# Designing a nanobody against a Chloroflexota Rieske domain protein

The target is a Rieske domain-containing protein from Chloroflexota, and the sequence used here may be one domain of it.

Target sequence: MPEAPEGYIKVGDMKRLRIKKCVSVSDGSQSIAVFYSDGQLYAFSNLCPHSGYALETGSIKDGLLTCAWHQARFDVADGTCPDGFTDDIDTYDVIRIDDEVWVNPEPR

The binder is a nanobody (VHH) of 124 residues, which starts as: QVQLVESGGGLVQPGGSLRLSCVASGFTFSPGLRIYFGWFRQAPGKEREGLSLIEYNGDGKTSYSDSVKGRFTISRDNAKNTVYLQMNSLKPEDTAVYYCVASFLYGRIVSAYWGQGTQVTVSS

Computed backbone of the complex, before any changes:
Amino acid sequence: MPEAPEGYIKVGDMKRLRIKKCVSVSDGSQSIAVFYSDGQLYAFSNLCPHSGYALETGSIKDGLLTCAWHQARFDVADGTCPDGFTDDIDTYDVIRIDDEVWVNPEPR
Amino acid sequence: QVQLVESGGGLVQPGGSLRLSCVASGFTFSPGLRIYFGWFRQAPGKEREGLSLIEYNGDGKTSYSDSVKGRFTISRDNAKNTVYLQMNSLKPEDTAVYYCVASFLYGRIVSAYWGQGTQVTVSS
Repeated sequence: MPEAPEGYIKVGDMKRLRIKKCVSVSDGSQSIAVFYSDGQLYAFSNLCPHSGYALETGSIKDGLLTCAWHQARFDVADGTCPDGFTDDIDTYDVIRIDDEVWVNPEPR
Repeated sequence: QVQLVESGGGLVQPGGSLRLSCVASGFTFSPGLRIYFGWFRQAPGKEREGLSLIEYNGDGKTSYSDSVKGRFTISRDNAKNTVYLQMNSLKPEDTAVYYCVASFLYGRIVSAYWGQGTQVTVSS
């Protein structure tokens, strides 16, 4: 059975992600938000650079993650803020092994 | 562990007012900890909508979504660990479950905590 690559941290299982749509995890130095949207898994820094608010409270639509508070938007592909409204955010590799979800805490 | 308990929901006629309260517990303030409180709502079949945000510490800056700006007012009483949402000029489209949310930021680690929600129904 395949195992998670070295250094990956466990996010949770797919049941939890289907219900919650987003789960955050920490490696002790940062927080990473993992979203499940339209059958896809995405992982971003959980820290909104504009407000400092948790991005896990935001939503994904049409390839953009939107912060719930000041409507900062980030391209889900690379974390860039296309409006230039605020700094870009880190993205992370996330994988699914059977029903378990794992994230690489080293940003892309 | 952080707990948030909302109260003050109920049934109200269009044009009416309600005041929601959110009592927070299970945390201790420390230097370097930044805490935000806010209100979200979710109507059946719709996405959660962020409504208002207030800094727990610092200047107490507030923000509002365009859908509620001018009608809703967020405020705090830090001595009671309580945040309020005064909702005026209520409309049927304000019908939703209202959630208190807290965001705790320390260094680069941020966490969100949610209350159980309180129902607000605006109907004739």

The site on the target is made mostly of loops and strands. It includes residues between Ser24 and Ser31, a stretch from Asn46 to the helical Glu56 and Thr57, and a loop carrying Ala68, Trp69 and His70. Numbering is sequential along each chain and follows no antibody scheme.

None of these binders has been made or tested, so all structures and binding effects are computed predictions.

## 1. G38I

In terms of predicted binding, G38I is a large step backward from the starting design. The binder's Gly38, in CDR1, only grazes the target's Trp69, and with isoleucine there the complex cannot be modelled reliably. There may be no room for a branched side chain so close to the indole ring. Gly38 stays.

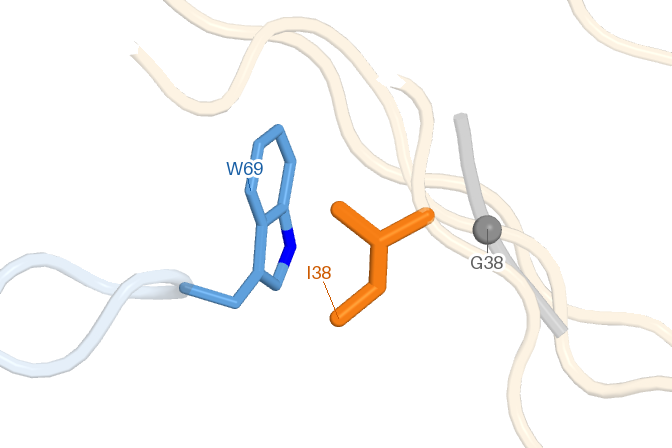
G38I beside the target's Trp69, with the old residue in gray, the new side chain in orange and the target in blue. The close-ups each come from a single predicted structure, whose polar contacts are dashed; the text goes by what most predictions agree on, which may be fewer bonds.

## 2. L53D

Per the model, L53D probably boosts affinity for the target. The binder's Leu53, in CDR2, rests against the target's Tyr53 and Trp69. Aspartate keeps that packing, extends it to His70, and hydrogen-bonds to Tyr53 and His70. These rings carry polar groups, which plausibly makes a carboxylate a better partner than a hydrocarbon.

Elsewhere, the binder's Gly50 gains a backbone-to-backbone hydrogen bond with the target's Ala68, its Ser63 bonds to His70, and its Ser103 meets Trp69. The binder's Phe40 loses touch with the target's Thr57. L53D is carried forward.

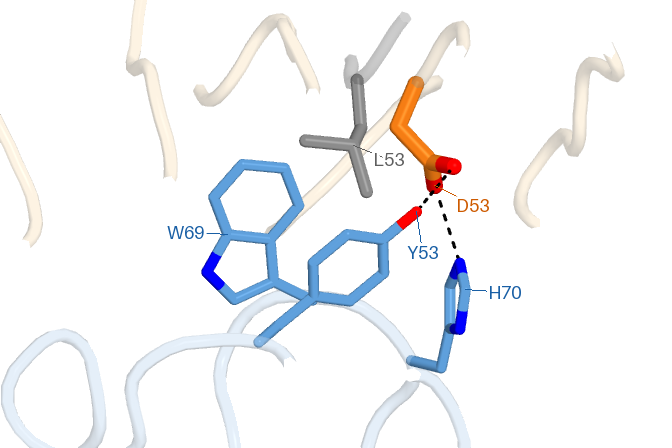
L53D with the target's Tyr53, Trp69 and His70.

## 3. I109F

The binder bearing I109F is predicted to underperform the best design so far. Ile109, in CDR3, lies against the target's Gly28, Ser29 and Gln30. Phenylalanine contacts Ser26 instead, and the binder's Arg108 loses its backbone pairing with the target's Ser31. The ring seems to fit this turn poorly and disturb the neighboring backbone. Ile109 stays.

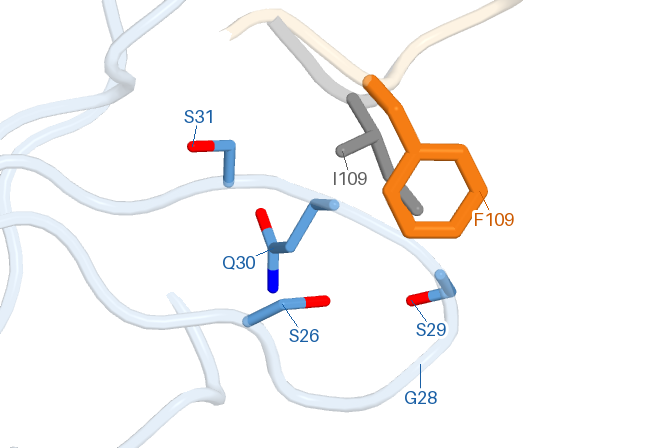
I109F with the target's Ser26 and Gly28 through Ser31.

## 4. R34E

Carrying R34E, the binder is about unchanged in predicted binding from the best design so far. Neither arginine nor glutamate at this CDR1 position makes lasting contact with the target, which may be why reversing the charge matters so little. The edit is not kept.

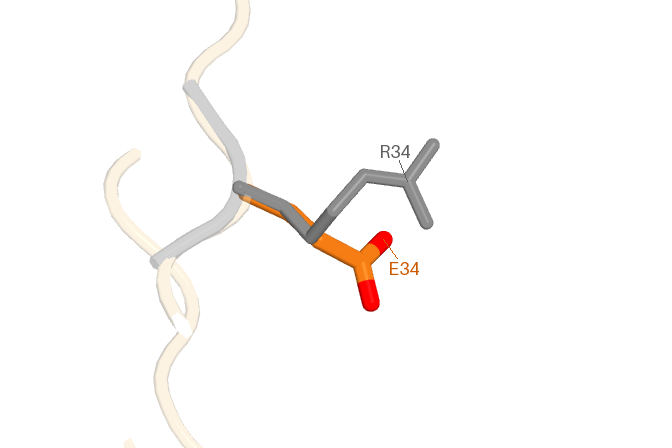
R34E, with no target residue near enough to be drawn.

## 5. I109S

In a word, the prediction for I109S is worse. Where the binder's isoleucine sits against the target's Gly28, Ser29 and Gln30, serine only brushes Ser26, Ser29, Gln30 and Ser31. The backbone bond from the binder's Arg108 to the target's Ser31 is lost again, as is the packing of the binder's Asp53 against His70. Taken with I109F, this suggests that the position suits a medium-sized aliphatic side chain. Ile109 stays.

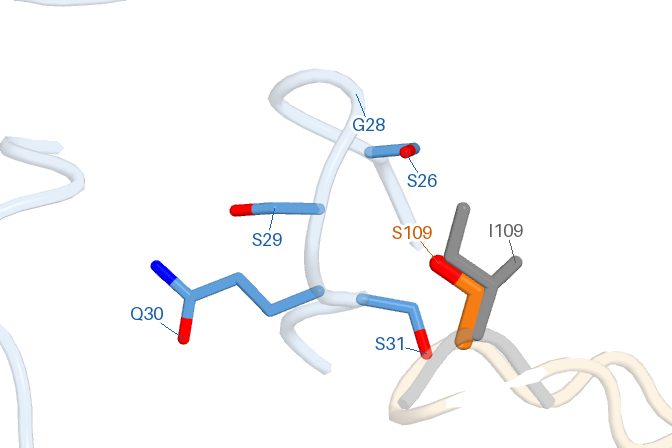
I109S with the target's Ser26 and Gly28 through Ser31.

## 6. V110L

If the binder takes on V110L, its engagement with the target is expected to be severely impaired. Val110, in CDR3, hydrogen-bonds through its backbone to the target's Ser31 and Asn46, while its side chain nestles against Asn46, Leu47 and Ala54. The leucine variant has no dependable placement on the target. Leucine branches one carbon farther from the backbone, a shape that may upset this arrangement. Val110 stays.

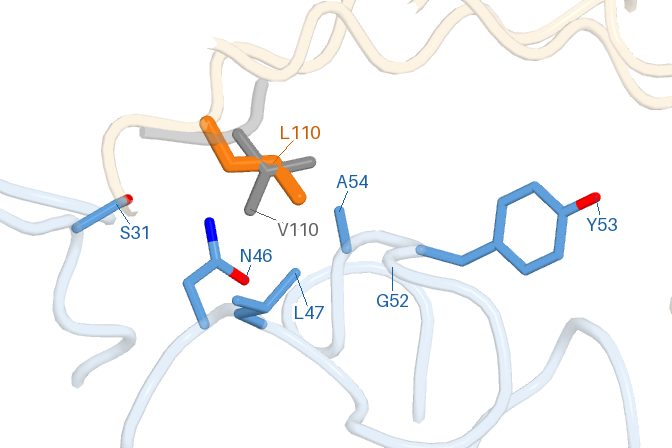
V110L with the target's Ser31, Asn46, Leu47 and Gly52 through Ala54.

## 7. S111K

In terms of predicted binding, S111K is an improvement over the best design so far. Ser111, in CDR3, hardly reaches the target's Ala54 and Glu56. Lysine forms a salt bridge with Glu56 and a hydrogen bond to Ser24, and the backbone of the binder's Ala112 gains a bond to Glu56. Length and positive charge probably let lysine use polar partners that serine cannot. S111K is carried forward with L53D.

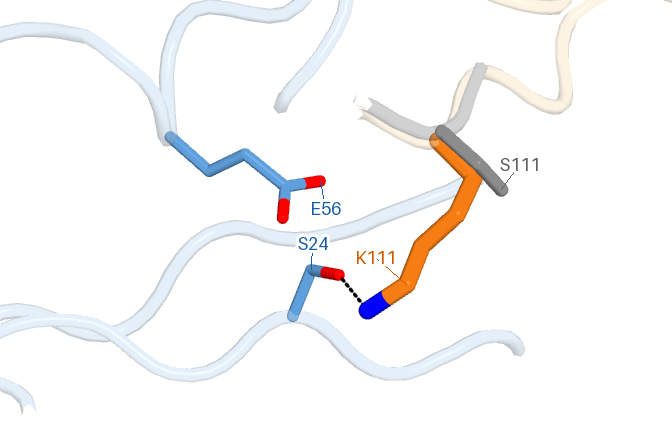
S111K with the target's Ser24 and Glu56.

## 8. A112K

Per the model, A112K probably lowers affinity sharply. Ala112, in CDR3, sits against the target's Glu56 and bonds to it through the backbone. With lysine, the binder's position on the target becomes uncertain. A nearby acid does not guarantee that a positive charge helps, and here the long side chain may simply not fit. Ala112 stays.

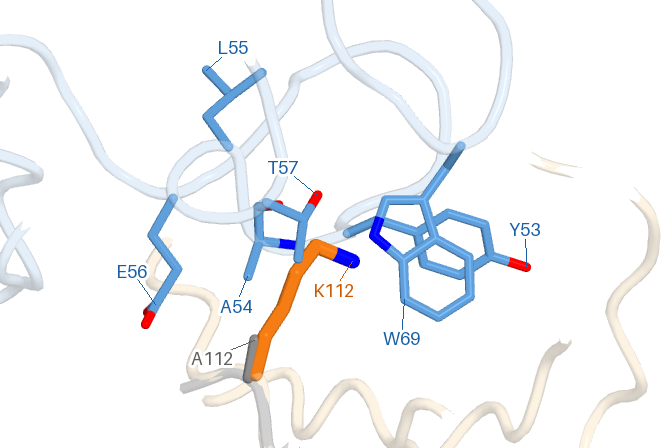
A112K, laid onto the earlier design's pose, with the target's Tyr53 through Thr57 and Trp69.

## 9. V110L

The binder bearing V110L, now alongside S111K, is predicted to fall far short of the best design so far. Valine's contacts with the target's Ser31, Asn46, Leu47 and Ala54 again give way to an unreliable model of the complex. The neighboring lysine apparently cannot compensate, and Val110 stays.

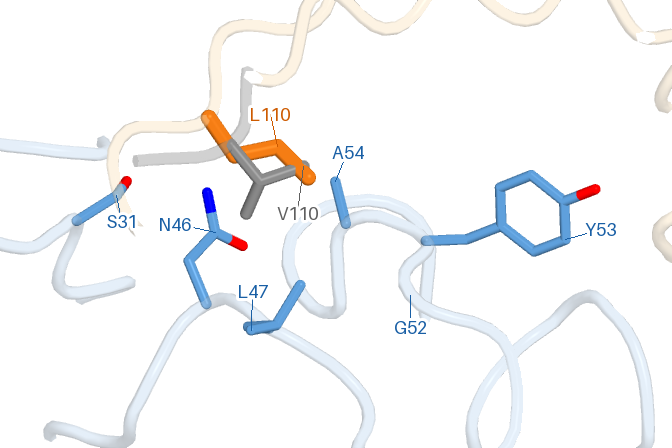
V110L with the target's Ser31, Asn46, Leu47 and Gly52 through Ala54.

## 10. Y36G

Carrying Y36G, the binder is improved in predicted binding over the best design so far. Tyr36, in CDR1, leans on the target's Tyr53, though its starting hydrogen bond to the target's Ser51 backbone is already absent. Glycine only skims Tyr53 and Trp69, while the binder's Phe40 regains contact with the target's Thr57.

The contacts at position 36 do not explain the gain. Removing the ring may let the framework settle closer to the target. Y36G is carried forward with L53D and S111K.

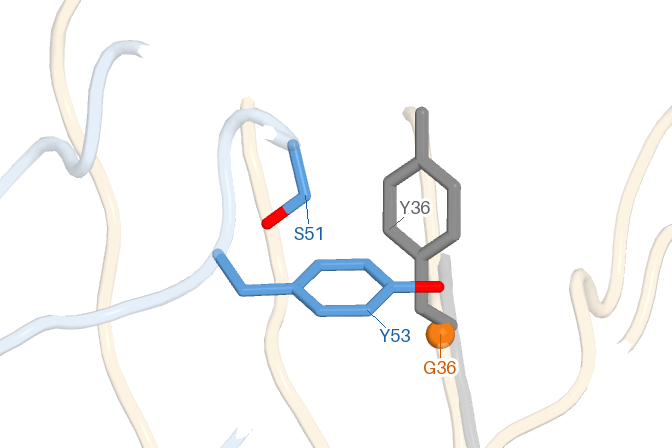
Y36G with the target's Ser51 and Tyr53.

## 11. A102G

In a word, the prediction for A102G is neutral. Ala102, in CDR3, has only a glancing contact with the target's Trp69, and glycine has no persistent contact. The methyl group appears to contribute little. The edit is not kept.

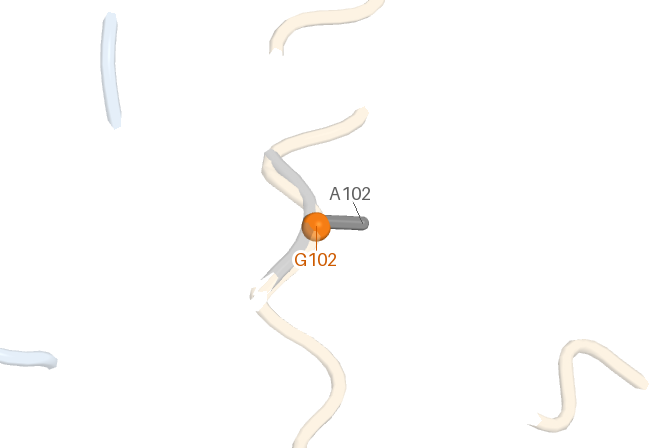
A102G, with no target residue near enough to be drawn.

## 12. F37I

If the binder takes on F37I, its engagement with the target is expected to be roughly preserved. Phenylalanine and isoleucine at this CDR1 position both scarcely reach the target's Trp69, so the interface seems not to depend on the binder's ring. Phe37 stays.

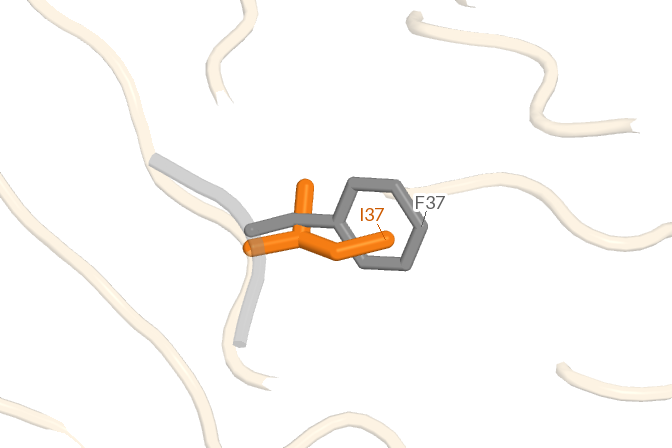
F37I, with no target residue close enough to appear.

## 13. F37W

In terms of predicted binding, F37W is neither a clear gain nor a clear loss relative to the best design so far. Tryptophan makes the same marginal contact with the target's Trp69 as phenylalanine does. As with F37I, the side chain is probably too peripheral for its size to matter. Phe37 stays.

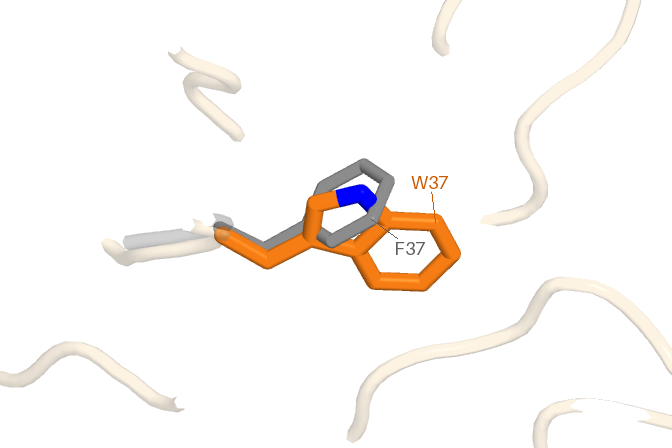
F37W, with no target residue near enough to be drawn.

## 14. V110Y

Per the model, V110Y probably lowers affinity by a wide margin. The binder's valine fits against the target's Asn46, Leu47 and Ala54, whereas the tyrosine variant finds no convincing bound arrangement. Its ring is likely too large for a position whose backbone lies close to the target's Ser31 and Asn46. Val110 stays.

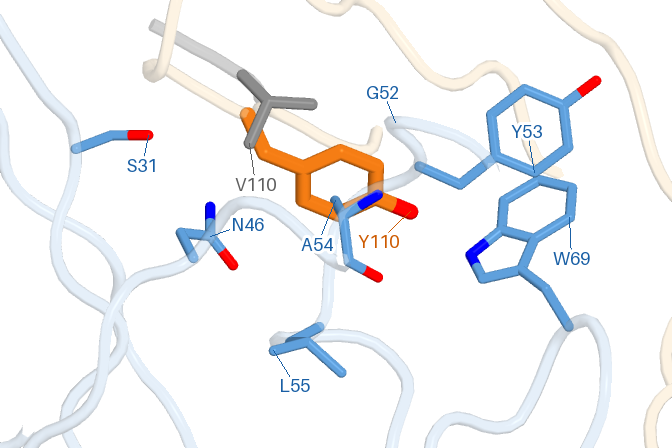
V110Y, laid onto the earlier design's pose, with the target's Ser31, Asn46, Gly52 through Leu55 and Trp69.

## 15. V110I

The binder bearing V110I is predicted to perform much like the best design so far. Isoleucine retains valine's backbone bonds to the target's Ser31 and Asn46 and its packing against Asn46, Leu47 and Ala54. It also reaches the target's Tyr53, and the binder's Ser63 settles against His70, without evident benefit. Isoleucine branches at the beta carbon, as valine does, which may be why it is tolerated. The edit is not kept.

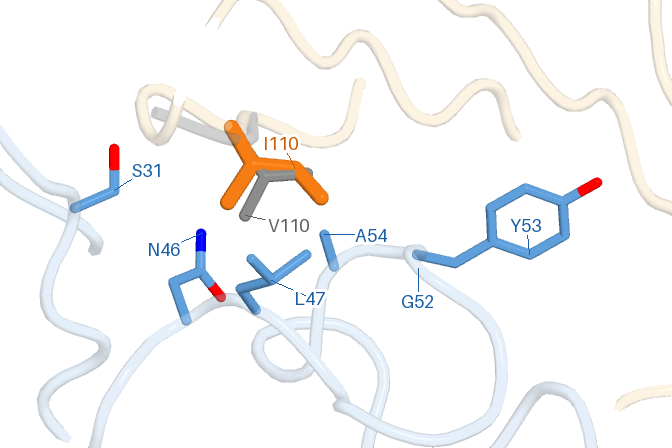
V110I with the target's Ser31, Asn46, Leu47 and Gly52 through Ala54.

## 16. V110L

If the binder takes on V110L with Y36G also present, its engagement with the target is expected to be greatly impaired. This time the complex can be modelled, and leucine contacts the same target residues as isoleucine does. However, the binder's Phe40 loses the target's Thr57, and its Leu105 loses the target's Leu47.

Leucine's own contacts do not explain so large a drop. Since it matches isoleucine in size, its shape may unsettle the surrounding packing. Val110 stays.

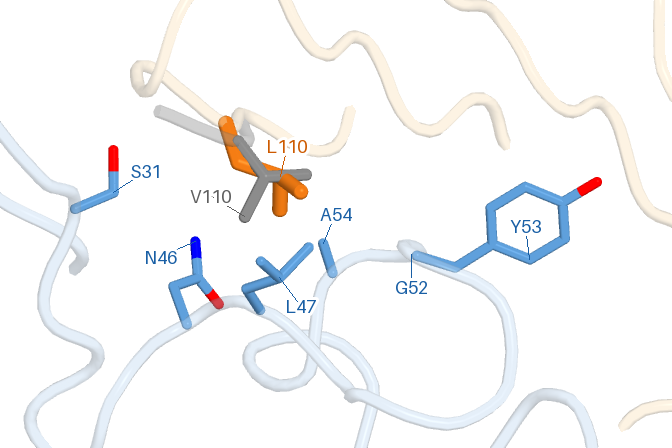
V110L with the target's Ser31, Asn46, Leu47 and Gly52 through Ala54.

## The final design

The best design overall carries Y36G/L53D/S111K. It is predicted to bind far better than the starting design, and its interface is modelled with confidence.

Final sequence: QVQLVESGGGLVQPGGSLRLSCVASGFTFSPGLRIGFGWFRQAPGKEREGLSDIEYNGDGKTSYSDSVKGRFTISRDNAKNTVYLQMNSLKPEDTAVYYCVASFLYGRIVKAYWGQGTQVTVSS

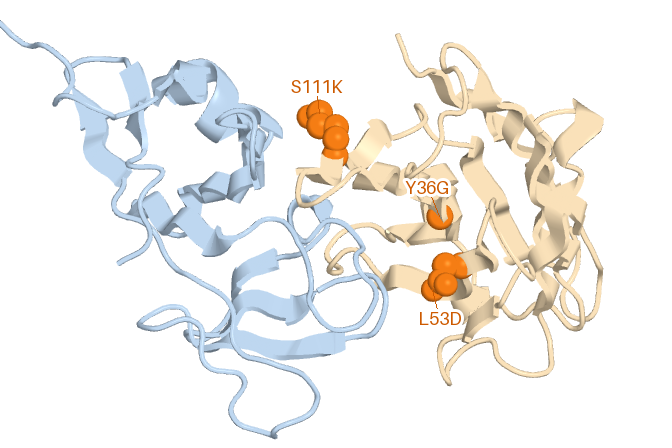
The whole final complex, with the target in pale blue, the binder in pale orange and the side chains that differ from the start as orange spheres.

## What this target wants from a binder

The predictions favor a closely fitted CDR3. That means isoleucine at 109 against the target's Gly28 to Gln30, and a beta-branched valine or isoleucine at 110, with its backbone bonded to the target's Ser31 and Asn46. Lysine at 111 and a small alanine at 112 engage the target's Glu56.

Around the target's Tyr53, Trp69 and His70, they favor a hydrogen-bonding aspartate at binder position 53, which keeps its bond to His70 in the final model, and glycines at 36 and 38. The binder's Phe40, Arg48, Ser63, Val101, Ser103, Leu105 and Trp114 also form the interface, though no variant tests them. The edits at 34, 37 and 102 make little predicted difference.

The predictions argue against phenylalanine or serine at binder position 109, and most strongly against isoleucine at 38, leucine or tyrosine at 110, and lysine at 112.